The starting design was a nanobody directed at a LOB domain-containing protein from tomato (Solanum subgenus Lycopersicon).

Target sequence: MNDAGARGKCATCKYQRKRCQENCPLAQFFPSNKFEDFQNVSRLYKVSTIIEMLNTVADNEKMAKMVETLILEAKIRSENPVYGSIAIQNKLKLQIEETMKEIDLVRKTTDYFKEL

Starting nanobody sequence: QVQLQESGGGLVQAGGSLRLSCKASGISVSRLRMTWYRQAPGKERELVALIIPTGGTNTVDSVKGRFTISRDNVQNTVYLEMNNLKPEDTAVYYCNAISFEELESYWGQGTQVTVSS

Backbone model:
């Protein structure tokens, strides 16, 4: 059975009281020095839900950004419980921005044909 | 024990096609984040394409339109279909798998692809 060795248990494995394998894929996102960050995230989402979220992202850079966003959201909610989730707010903002780009393209195309 | 075995590499002329296979044992590929990497001599290993458990895929821009990643859950195998091959595609191709459920990751031993001009 492989252990984390000198790296130490990642925050997720420490939280779950599990042995942390040297090839643990969560260690890069929740290293041992981010235990408080992981505790904050786990108050919002079960570990199984965090795993499902990771499994929805087909882009390694976006996956890292999603984790950063989850940590930030959880910290804000831990420090300011009356505020909403930054991750949810950011997702909606991105959806609005994408929709606005599509609307703008349609409007420009329509304006072109009106001038003909 | 989870194992990954690549196959399907070989020598092909520019413009040709190959299909690489990554057969998994010990776990279902439907539960894995599967990635094809490649490493040319003297260069760093680079991501080529990936497929996630939900079926979503991503392919790096330099091979987009030429390479397609796919999965066969019955054969427990992930494929990389490579078309219009170029000499710069010459590399050892590696299969990587991540199981977030098991908190482990795995590598195959690689298969050589050589594209001659």
């Amino acid at each position: 059975m492989n252990d984390a060795g000198a790296r130490g248990k990642c925050a997720t494995c420490k939280y779950q009281r599990k042995r942390c394998q040297e090839n643990c894929p969560l260690a890069q996102f929740f290293p041992s020095n981010k235990f408080e960050d992981f505790q904050n995230v786990s108050r919002l989402y079960k570990v199984s839900t965090i795993i499902e979220m990771l499994n929805t992202v087909a882009d390694n850079e976006k996956m890292a950004k999603m984790v950063e966003t989850l940590i930030l959201e959880a910290k804000i909610r831990s420090e300011n419980p009356v505020y909403g989730s930054i991750a949810i707010q950011n997702k909606l903002k991105l959806q609005i921005e994408e929709t606005m780009k599509e609307i703008d393209l349609v409007r420009k195309t329509t304006d072109y044909f009106k001038e003909l | 024990q989870v194992q990954l075995q690549e196959s399907g590499g070989g020598l092909v002329q520019a413009g040709g096609s190959l299909r690489l296979s990554c057969k998994a044992s010990g776990i279902s590929v439907s539960r894995l984040r599967m990635t094809w990497y490649r490493q040319a001599p003297g260069k760093e290993r680079e991501l080529v394409a990936l497929i996630i458990p939900t079926g979503g895929t991503n392919t790096v821009d330099s091979v987009k339109g030429r390479f397609t990643i796919s999965r066969d859950n019955v054969q427990n195998t992930v494929y990389l279909e490579m078309n219009n091959l170029k000499p710069e595609d010459t590399a050892v191709y590696y299969c990587n798998a991540i199981s977030f459920e098991e908190l482990e990751s795995y590598w195959g031993q690689g298969t050589q692809v050589t594209v001659s001009s």

Residues are numbered sequentially along each chain, not by an antibody scheme. All structures and binding effects described here were computed, not measured.

The binder's CDR1 and CDR2 lay along the target stretch from Asn55 to Met63, with binder Arg33, Ile52, Pro53, Leu50 and Asn58 making contact. From CDR3, Phe100 rested among the target's Pro25, Leu26, Ile51, Leu54 and Met63, while Ile98 and residues 103 to 105 met the target loop around Asn23. Each trial was compared with the reference, the best design up to that point.

## Trial 1: Leu50Gln

Binder Leu50, in CDR2, lay against target Ala58. The Leu50Gln variant was predicted to be less able to bind. Glutamine only grazed target Ala58 and Asn60, and binder Arg33 and Asn58 each lost a hydrogen bond, though Arg33 found another. A polar amide was probably a poor partner for alanine's methyl group. The starting design remained the reference.

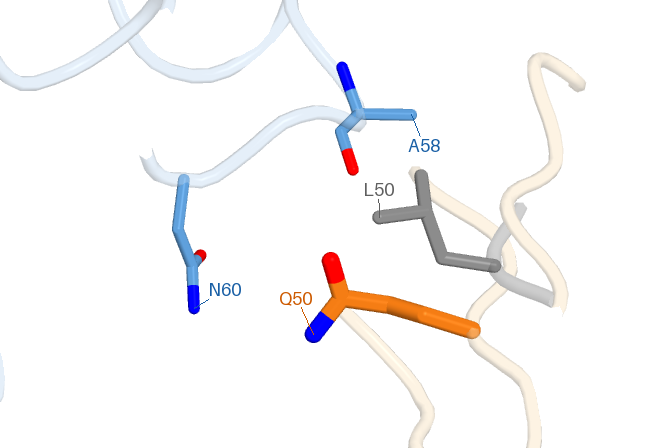
Leu50Gln beside target Ala58 and Asn60, with the old side chain gray, the new one orange and target residues blue. In every panel, a dashed line is a polar contact in that particular model; the discussion ignores those that don't recur across predictions.

## Trial 2: Leu50Ile/Glu104Ala

Binder Leu50 touched target Ala58, and Glu104, in CDR3, leaned on target Gln21. Given Leu50Ile/Glu104Ala, predicted binding rose. Both new residues made only light contact, and binder Asn58 lost its hydrogen bond to the target Ala58 backbone. The contacts do not explain the gain, and neither mutation can be credited alone. Both entered the reference.

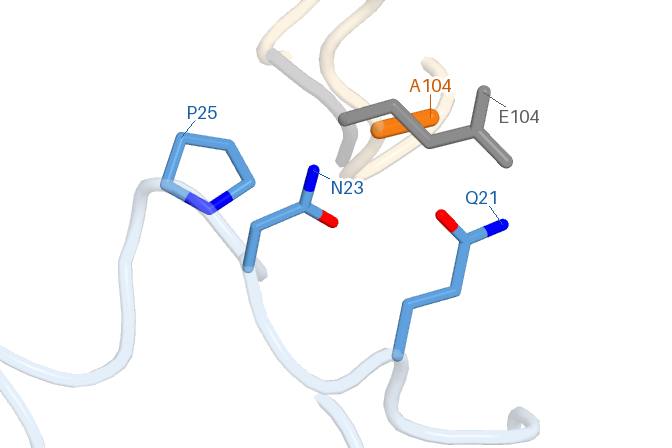
Glu104Ala with target Gln21, Asn23 and Pro25.

## Trial 3: Ile52Asp

Binder Ile52, in CDR2, nestled against target Thr56, Val57 and Ala58. Once Ile52Asp was introduced, the nanobody became a much weaker binder in the prediction, and it could not be placed reliably on the target. A carboxylate there would probably have to shed water without finding a compensating charge. The mutation was dropped.

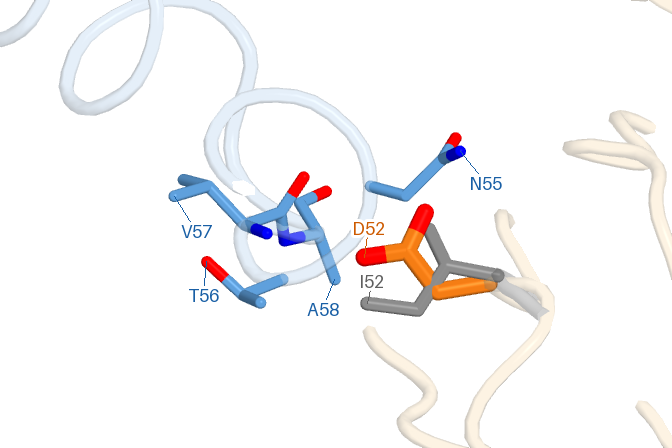
Ile52Asp laid onto the earlier pose, near target Asn55 to Ala58.

## Trial 4: Ile98Met

Binder Ile98, in CDR3, rested on target Pro25. With Ile98Met in place, modelled binding was weaker than for the reference. Methionine met the same proline, so the contacts give no clear cause, although a flexible chain may cost more to hold still than a branched one. Ile98 stayed.

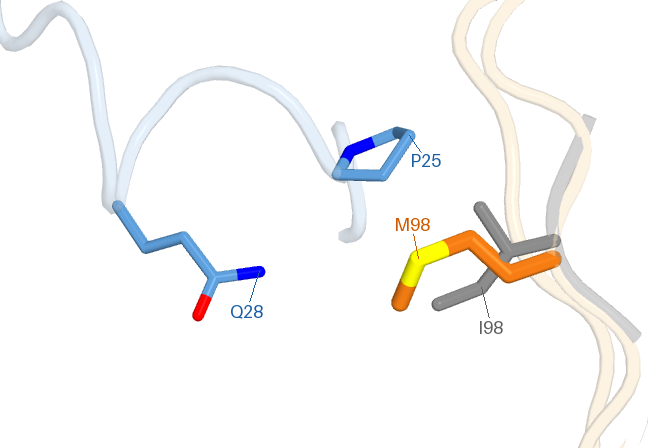
Ile98Met with target Pro25 and Gln28.

## Trial 5: Leu103Ile

Binder Leu103, in CDR3, touched target Leu26. Leu103Ile was evaluated, and its predicted effect on binding was neutral. Isoleucine kept that contact and reached target Cys13, while binder Ser105 traded a hydrogen bond to target Asn23 for simple contact. The two nonpolar isomers seemed interchangeable, and the reference was unchanged.

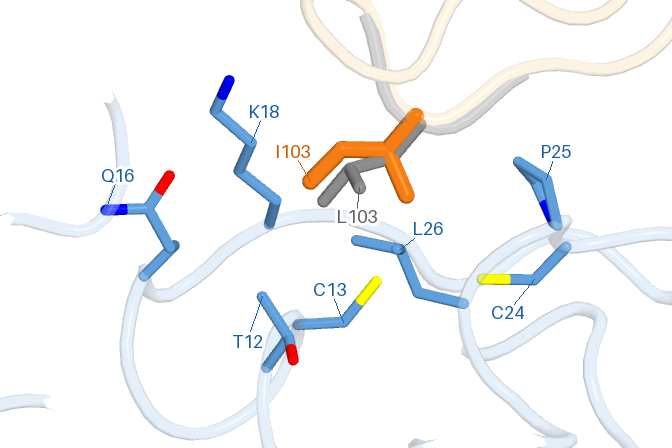
Leu103Ile among target residues including Cys13, Lys18 and Leu26.

## Trial 6: Ser105Asn

Binder Ser105, in CDR3, hydrogen-bonded to the backbone of target Asn23. The Ser105Asn variant was expected to bind better. Asparagine bonded to Asn23 through both its main chain and side chain, and also lay against it. Binder Leu103 reached target Lys18, while Pro53 eased away from target Asn55. The longer amide probably fitted this loop more fully, and it joined the reference.

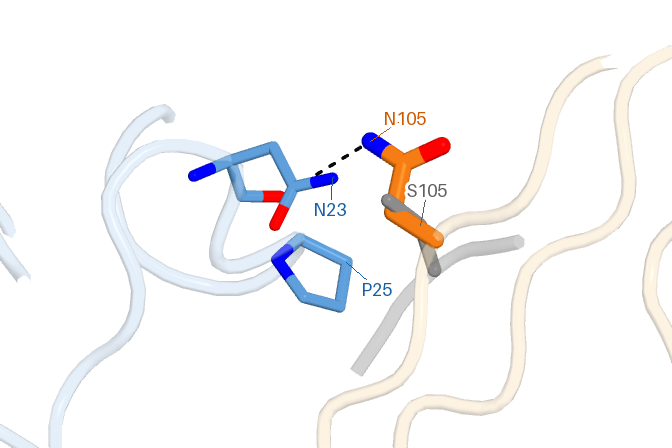
Ser105Asn with target Asn23 and Pro25.

## Trial 7: Phe100Pro/Glu101Asp

In CDR3, Phe100 sat among target Pro25, Leu26, Phe29, Ile51, Leu54 and Met63, and Glu101 touched target Ile51 and hydrogen-bonded to Asn55. Given Phe100Pro/Glu101Asp, computed binding dropped sharply. The binder shifted, Pro100 met target Ser48, Ile51 and Glu52, and Asp101 found no lasting partner. Taking the aromatic ring from its hydrophobic patch is a plausible cause, though the mutations were not separated. Neither was kept.

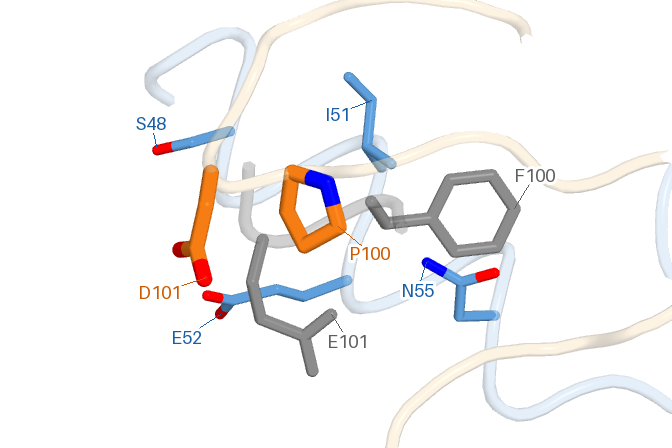
Phe100Pro/Glu101Asp near target Ser48, Ile51, Glu52 and Asn55, with the old binder laid onto the new pose.

## Trial 8: Ser99Ile/Asn105Tyr

In CDR3, Ser99 brushed target Pro25 and Asn105 bonded to target Asn23. With Ser99Ile/Asn105Tyr introduced, the nanobody was predicted to be a far weaker binder. No dependable binding arrangement emerged. Either larger side chain might have crowded the target loop, and tyrosine gave up the amide. The reference stood.

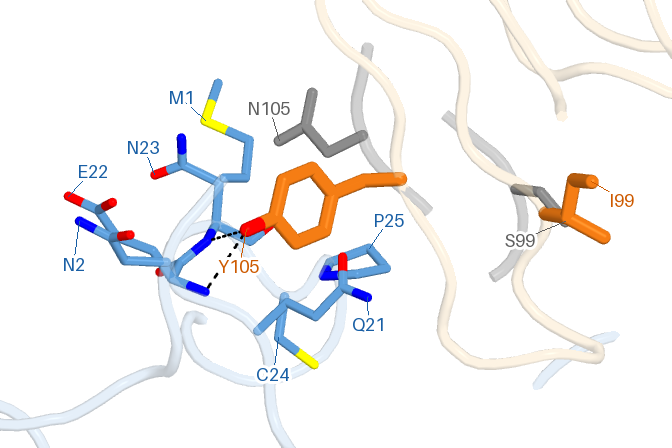
Ser99Ile/Asn105Tyr near target residues including Gln21 to Pro25.

## Trial 9: Ile50Leu/Ile52Thr

Binder Ile50 grazed target Ala58, and Ile52 covered target Thr56 to Ala58. With Ile50Leu/Ile52Thr in place, predicted binding was about the same as for the reference. Both new residues met Ala58, and binder Thr52 and Thr54 hydrogen-bonded to the target Asn55 backbone. These additions may have offset the lost nonpolar contact, with threonine staying branched and uncharged like isoleucine. The pair was not adopted.

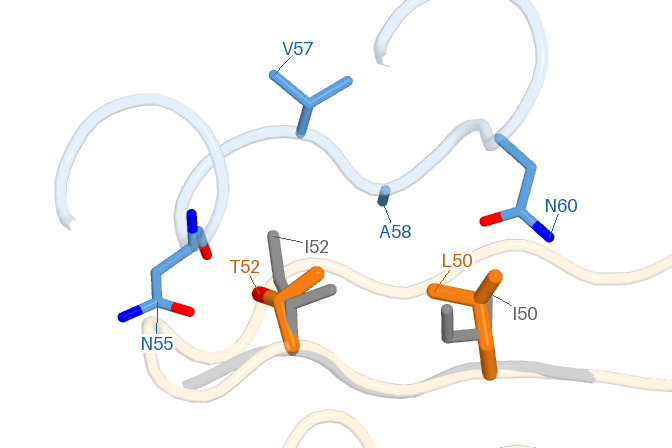
Ile50Leu/Ile52Thr near target Asn55, Val57, Ala58 and Asn60, with the old binder laid onto the new pose.

## Trial 10: Arg33His/Pro53Leu

Binder Arg33, in CDR1, hydrogen-bonded to the target Val57 backbone and lay along Met63, while Pro53, in CDR2, skimmed target Asn55. The computed verdict on Arg33His/Pro53Leu was strongly unfavorable, and the binder's placement became uncertain. Histidine lacks arginine's reach, and losing proline may have loosened CDR2, but their shares are unknown. Both were discarded.

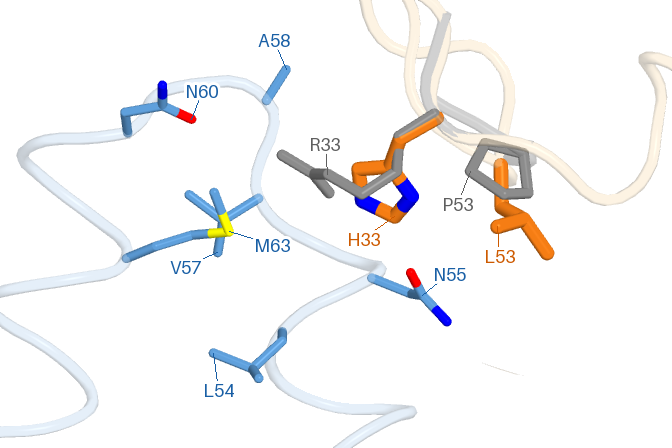
Arg33His/Pro53Leu laid onto the earlier pose, near target residues including Asn55, Val57 and Met63.

## Trial 11: Ile52Glu

Binder Ile52 still lay on target Thr56, Val57 and Ala58. The Ile52Glu variant was predicted to be much less able to bind, and it had no trustworthy docked position. Being longer than aspartate did not help, which suggests that the charge suited this largely nonpolar spot poorly. Ile52 remained.

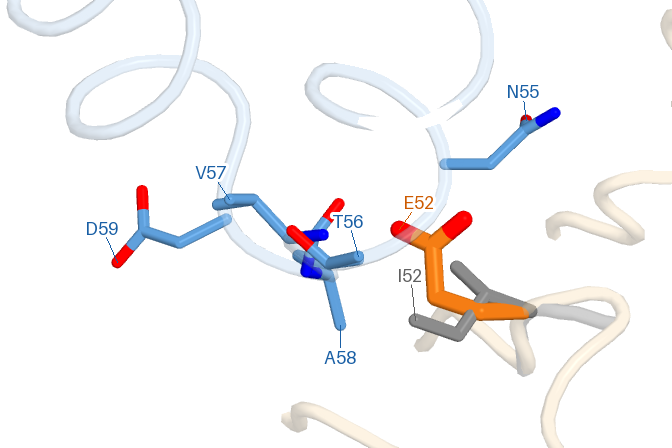
Ile52Glu laid onto the earlier pose, near target Asn55 to Asp59.

## Trial 12: Gly56Ala

Binder Gly56, in CDR2, made only glancing contact with target Ala58. Given Gly56Ala, modelled binding stayed level. Alanine's contact was just as faint, so the added methyl group apparently neither filled a gap nor clashed. The reference kept glycine.

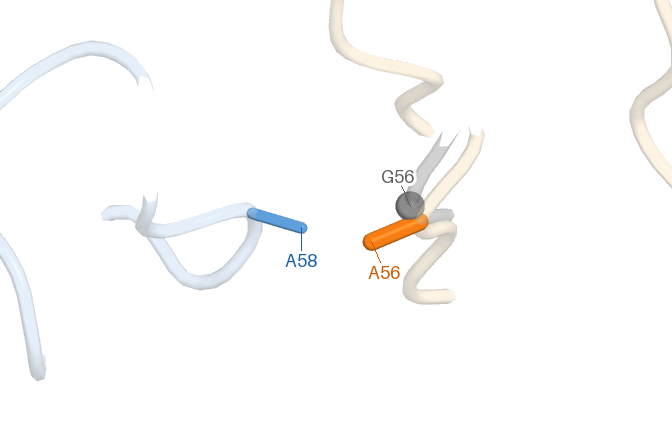
Gly56Ala beside target Ala58.

## Trial 13: Leu103Ala

Binder Leu103 now lay against target Lys18 and Leu26. Once Leu103Ala was introduced, the nanobody became a tighter binder by prediction. Alanine only brushed target Cys13 and Cys24 to Leu26, but binder Glu101 gained a main-chain hydrogen bond to target Lys18, and Arg33 gained contact with target Ala58 and a bond to its backbone. Removing bulk, which isoleucine had not done, may have let the binder seat better. Ala103 was carried forward.

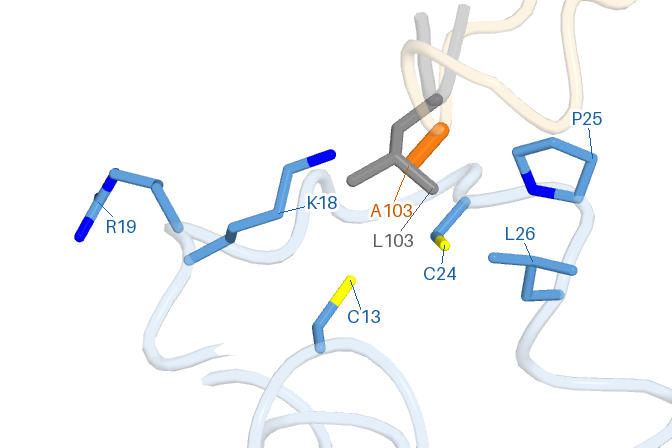
Leu103Ala among target residues including Cys13, Lys18 and Cys24 to Leu26.

## Trial 14: Arg33Gln

Binder Arg33 hydrogen-bonded to target Asn60 and the backbones of Val57 and Ala58, and lay against Ala58 and Met63. With Arg33Gln in place, expected binding was far weaker than for the reference. Glutamine merely grazed Asn60 and Met63, and new contacts from binder Ile50 and Asn58 to target Ala58 did not compensate. It probably lacked the length and donor groups of arginine, which was retained.

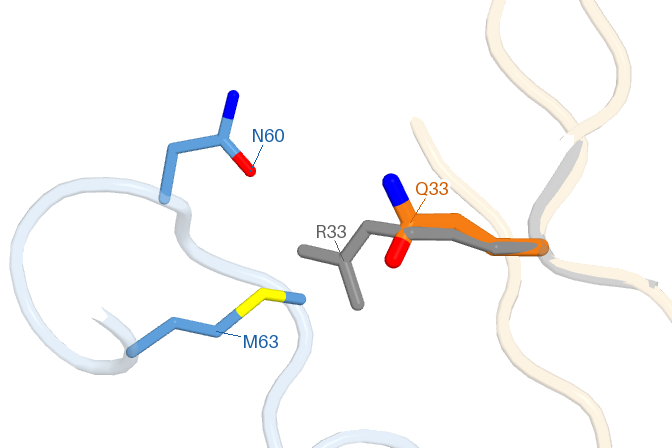
Arg33Gln near target Asn60 and Met63, with the old binder laid onto the new pose.

## Trial 15: Arg33Gln/Pro53Tyr

Binder Arg33 held its network around target Val57 to Met63, and Pro53 touched target Asn55. The predicted effect of Arg33Gln/Pro53Tyr on binding was strongly unfavorable. Gln33 again made only faint contact, Tyr53 met Asn55 as proline had, and binder Phe100 lost target Ile51. Arg33Gln alone had been enough for a large loss, so tyrosine evidently offered no rescue. Neither was adopted.

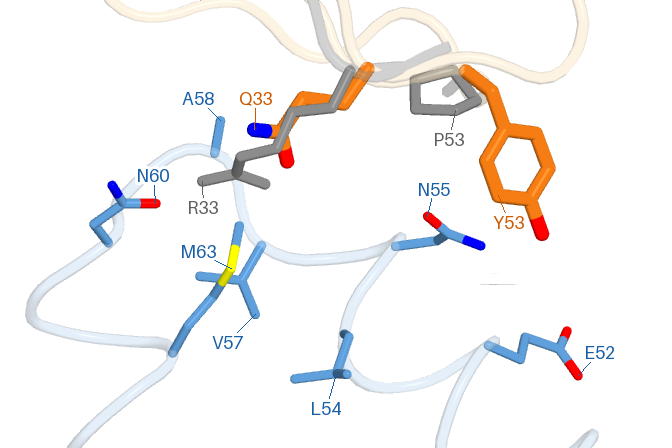
Arg33Gln/Pro53Tyr near target residues including Asn55, Val57, Asn60 and Met63.

## Trial 16: Ala103Ser/Asn105Gly

Binder Ala103 lightly touched target Cys13 and Cys24 to Leu26, and Asn105 gripped target Asn23. The Ala103Ser/Asn105Gly variant was predicted to bind less well. Ser103 stayed in light contact, while Gly105 kept only the main-chain hydrogen bond. Losing the amide is a likely cause, though a hydroxyl near nonpolar residues could also have contributed. The reference was unchanged.

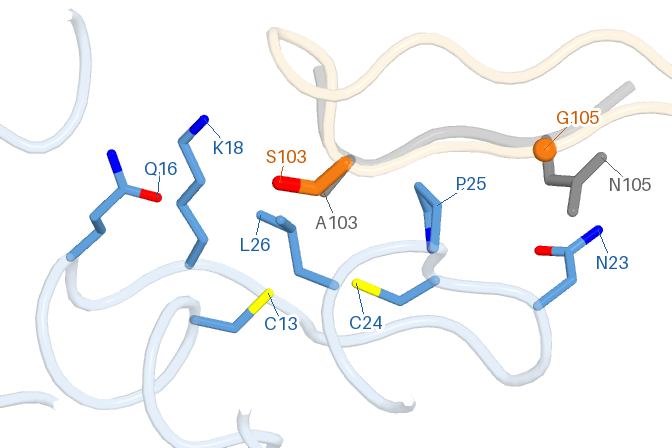
Ala103Ser/Asn105Gly with target residues including Cys13, Lys18 and Asn23 to Leu26.

## Trial 17: Arg33Leu

Binder Arg33 combined hydrogen bonds to target Val57, Ala58 and Asn60 with contact along Met63. Given Arg33Leu, predicted binding fell steeply, and the modelling settled on no reliable complex. Leucine's side chain cannot donate hydrogen bonds, so nonpolar contact alone was apparently insufficient. Arg33 stayed.

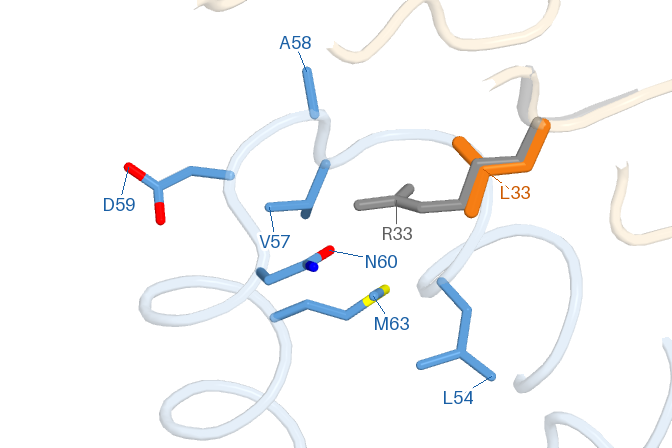
Arg33Leu laid onto the earlier pose, near target residues including Val57, Ala58, Asn60 and Met63.

## Trial 18: Ser99Ala/Asn105His

Binder Ser99 skimmed target Pro25, and Asn105 bonded to target Asn23. With Ser99Ala/Asn105His introduced, the nanobody was modelled as a weaker binder. Ala99 had no consistent contact, and His105 kept the side-chain interactions with Asn23 but lost the main-chain bond. The ring may have displaced the binder's backbone, although either mutation could be responsible. Both were set aside.

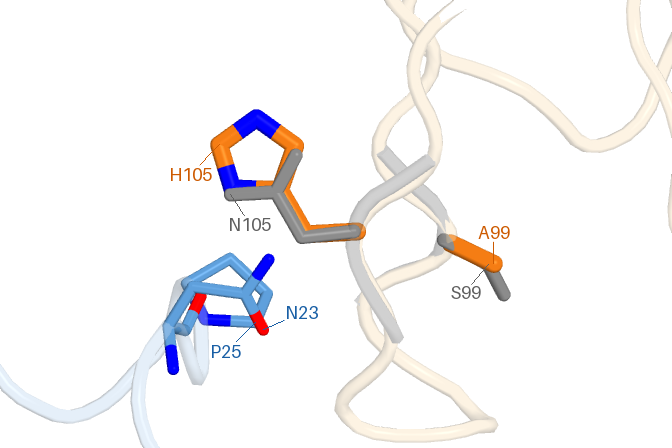
Ser99Ala/Asn105His with target Asn23 and Pro25.

## Trial 19: Ile52Arg

Binder Ile52 sat against target Thr56, Val57 and Ala58. With Ile52Arg in place, computed binding was much weaker than for the reference. Arginine hydrogen-bonded to the backbones of target Asn55 and Thr56 but left Val57 and Ala58. Binder Arg33 also lost target Asn60, and Phe100 lost target Phe29. This site appeared to resist either charge, even with new hydrogen bonds, and Ile52 was kept.

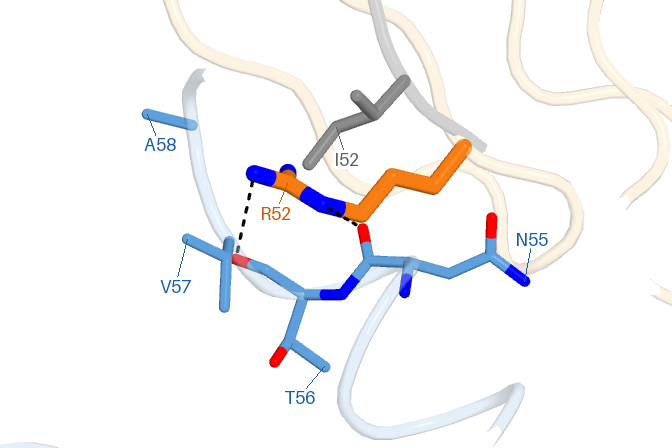
Ile52Arg with target Asn55 to Ala58.

## The final design

The best design overall came from trial 13 and carried Leu50Ile/Leu103Ala/Glu104Ala/Ser105Asn. It was predicted to bind far better than the start, with a confidently modelled interface.

Final sequence: QVQLQESGGGLVQAGGSLRLSCKASGISVSRLRMTWYRQAPGKERELVAIIIPTGGTNTVDSVKGRFTISRDNVQNTVYLEMNNLKPEDTAVYYCNAISFEEAANYWGQGTQVTVSS

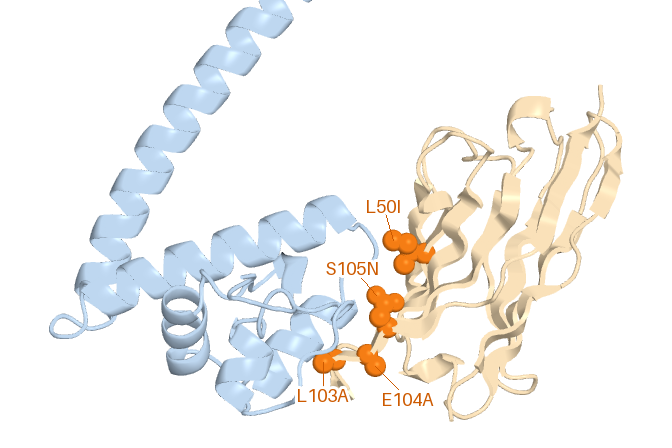
The whole final complex, with the target pale blue, the binder pale orange and side chains that differ from the start as orange spheres.

Along the target stretch from Asn55 to Met63, the predictions favor arginine at binder position 33, reaching Asn60 and the Val57 and Ala58 backbones. They also favor a branched, uncharged residue at 52 and a nonpolar one at 50. On the target's hydrophobic patch of Pro25, Leu26, Phe29, Ile51, Leu54 and Met63, they support binder Phe100, though it was only replaced as part of a pair, with isoleucine preferred to methionine at 98. Near target Lys18 to Leu26, they favor a small alanine at binder position 103 and an asparagine at 105 that engages Asn23 through both main chain and side chain.

The modelled results argue most strongly against replacing binder Arg33 or placing a charge at 52. Paired changes that removed Phe100 or Asn105 were also unfavorable, and new hydrogen bonds were no assurance of better predicted binding when they came at the expense of established contacts.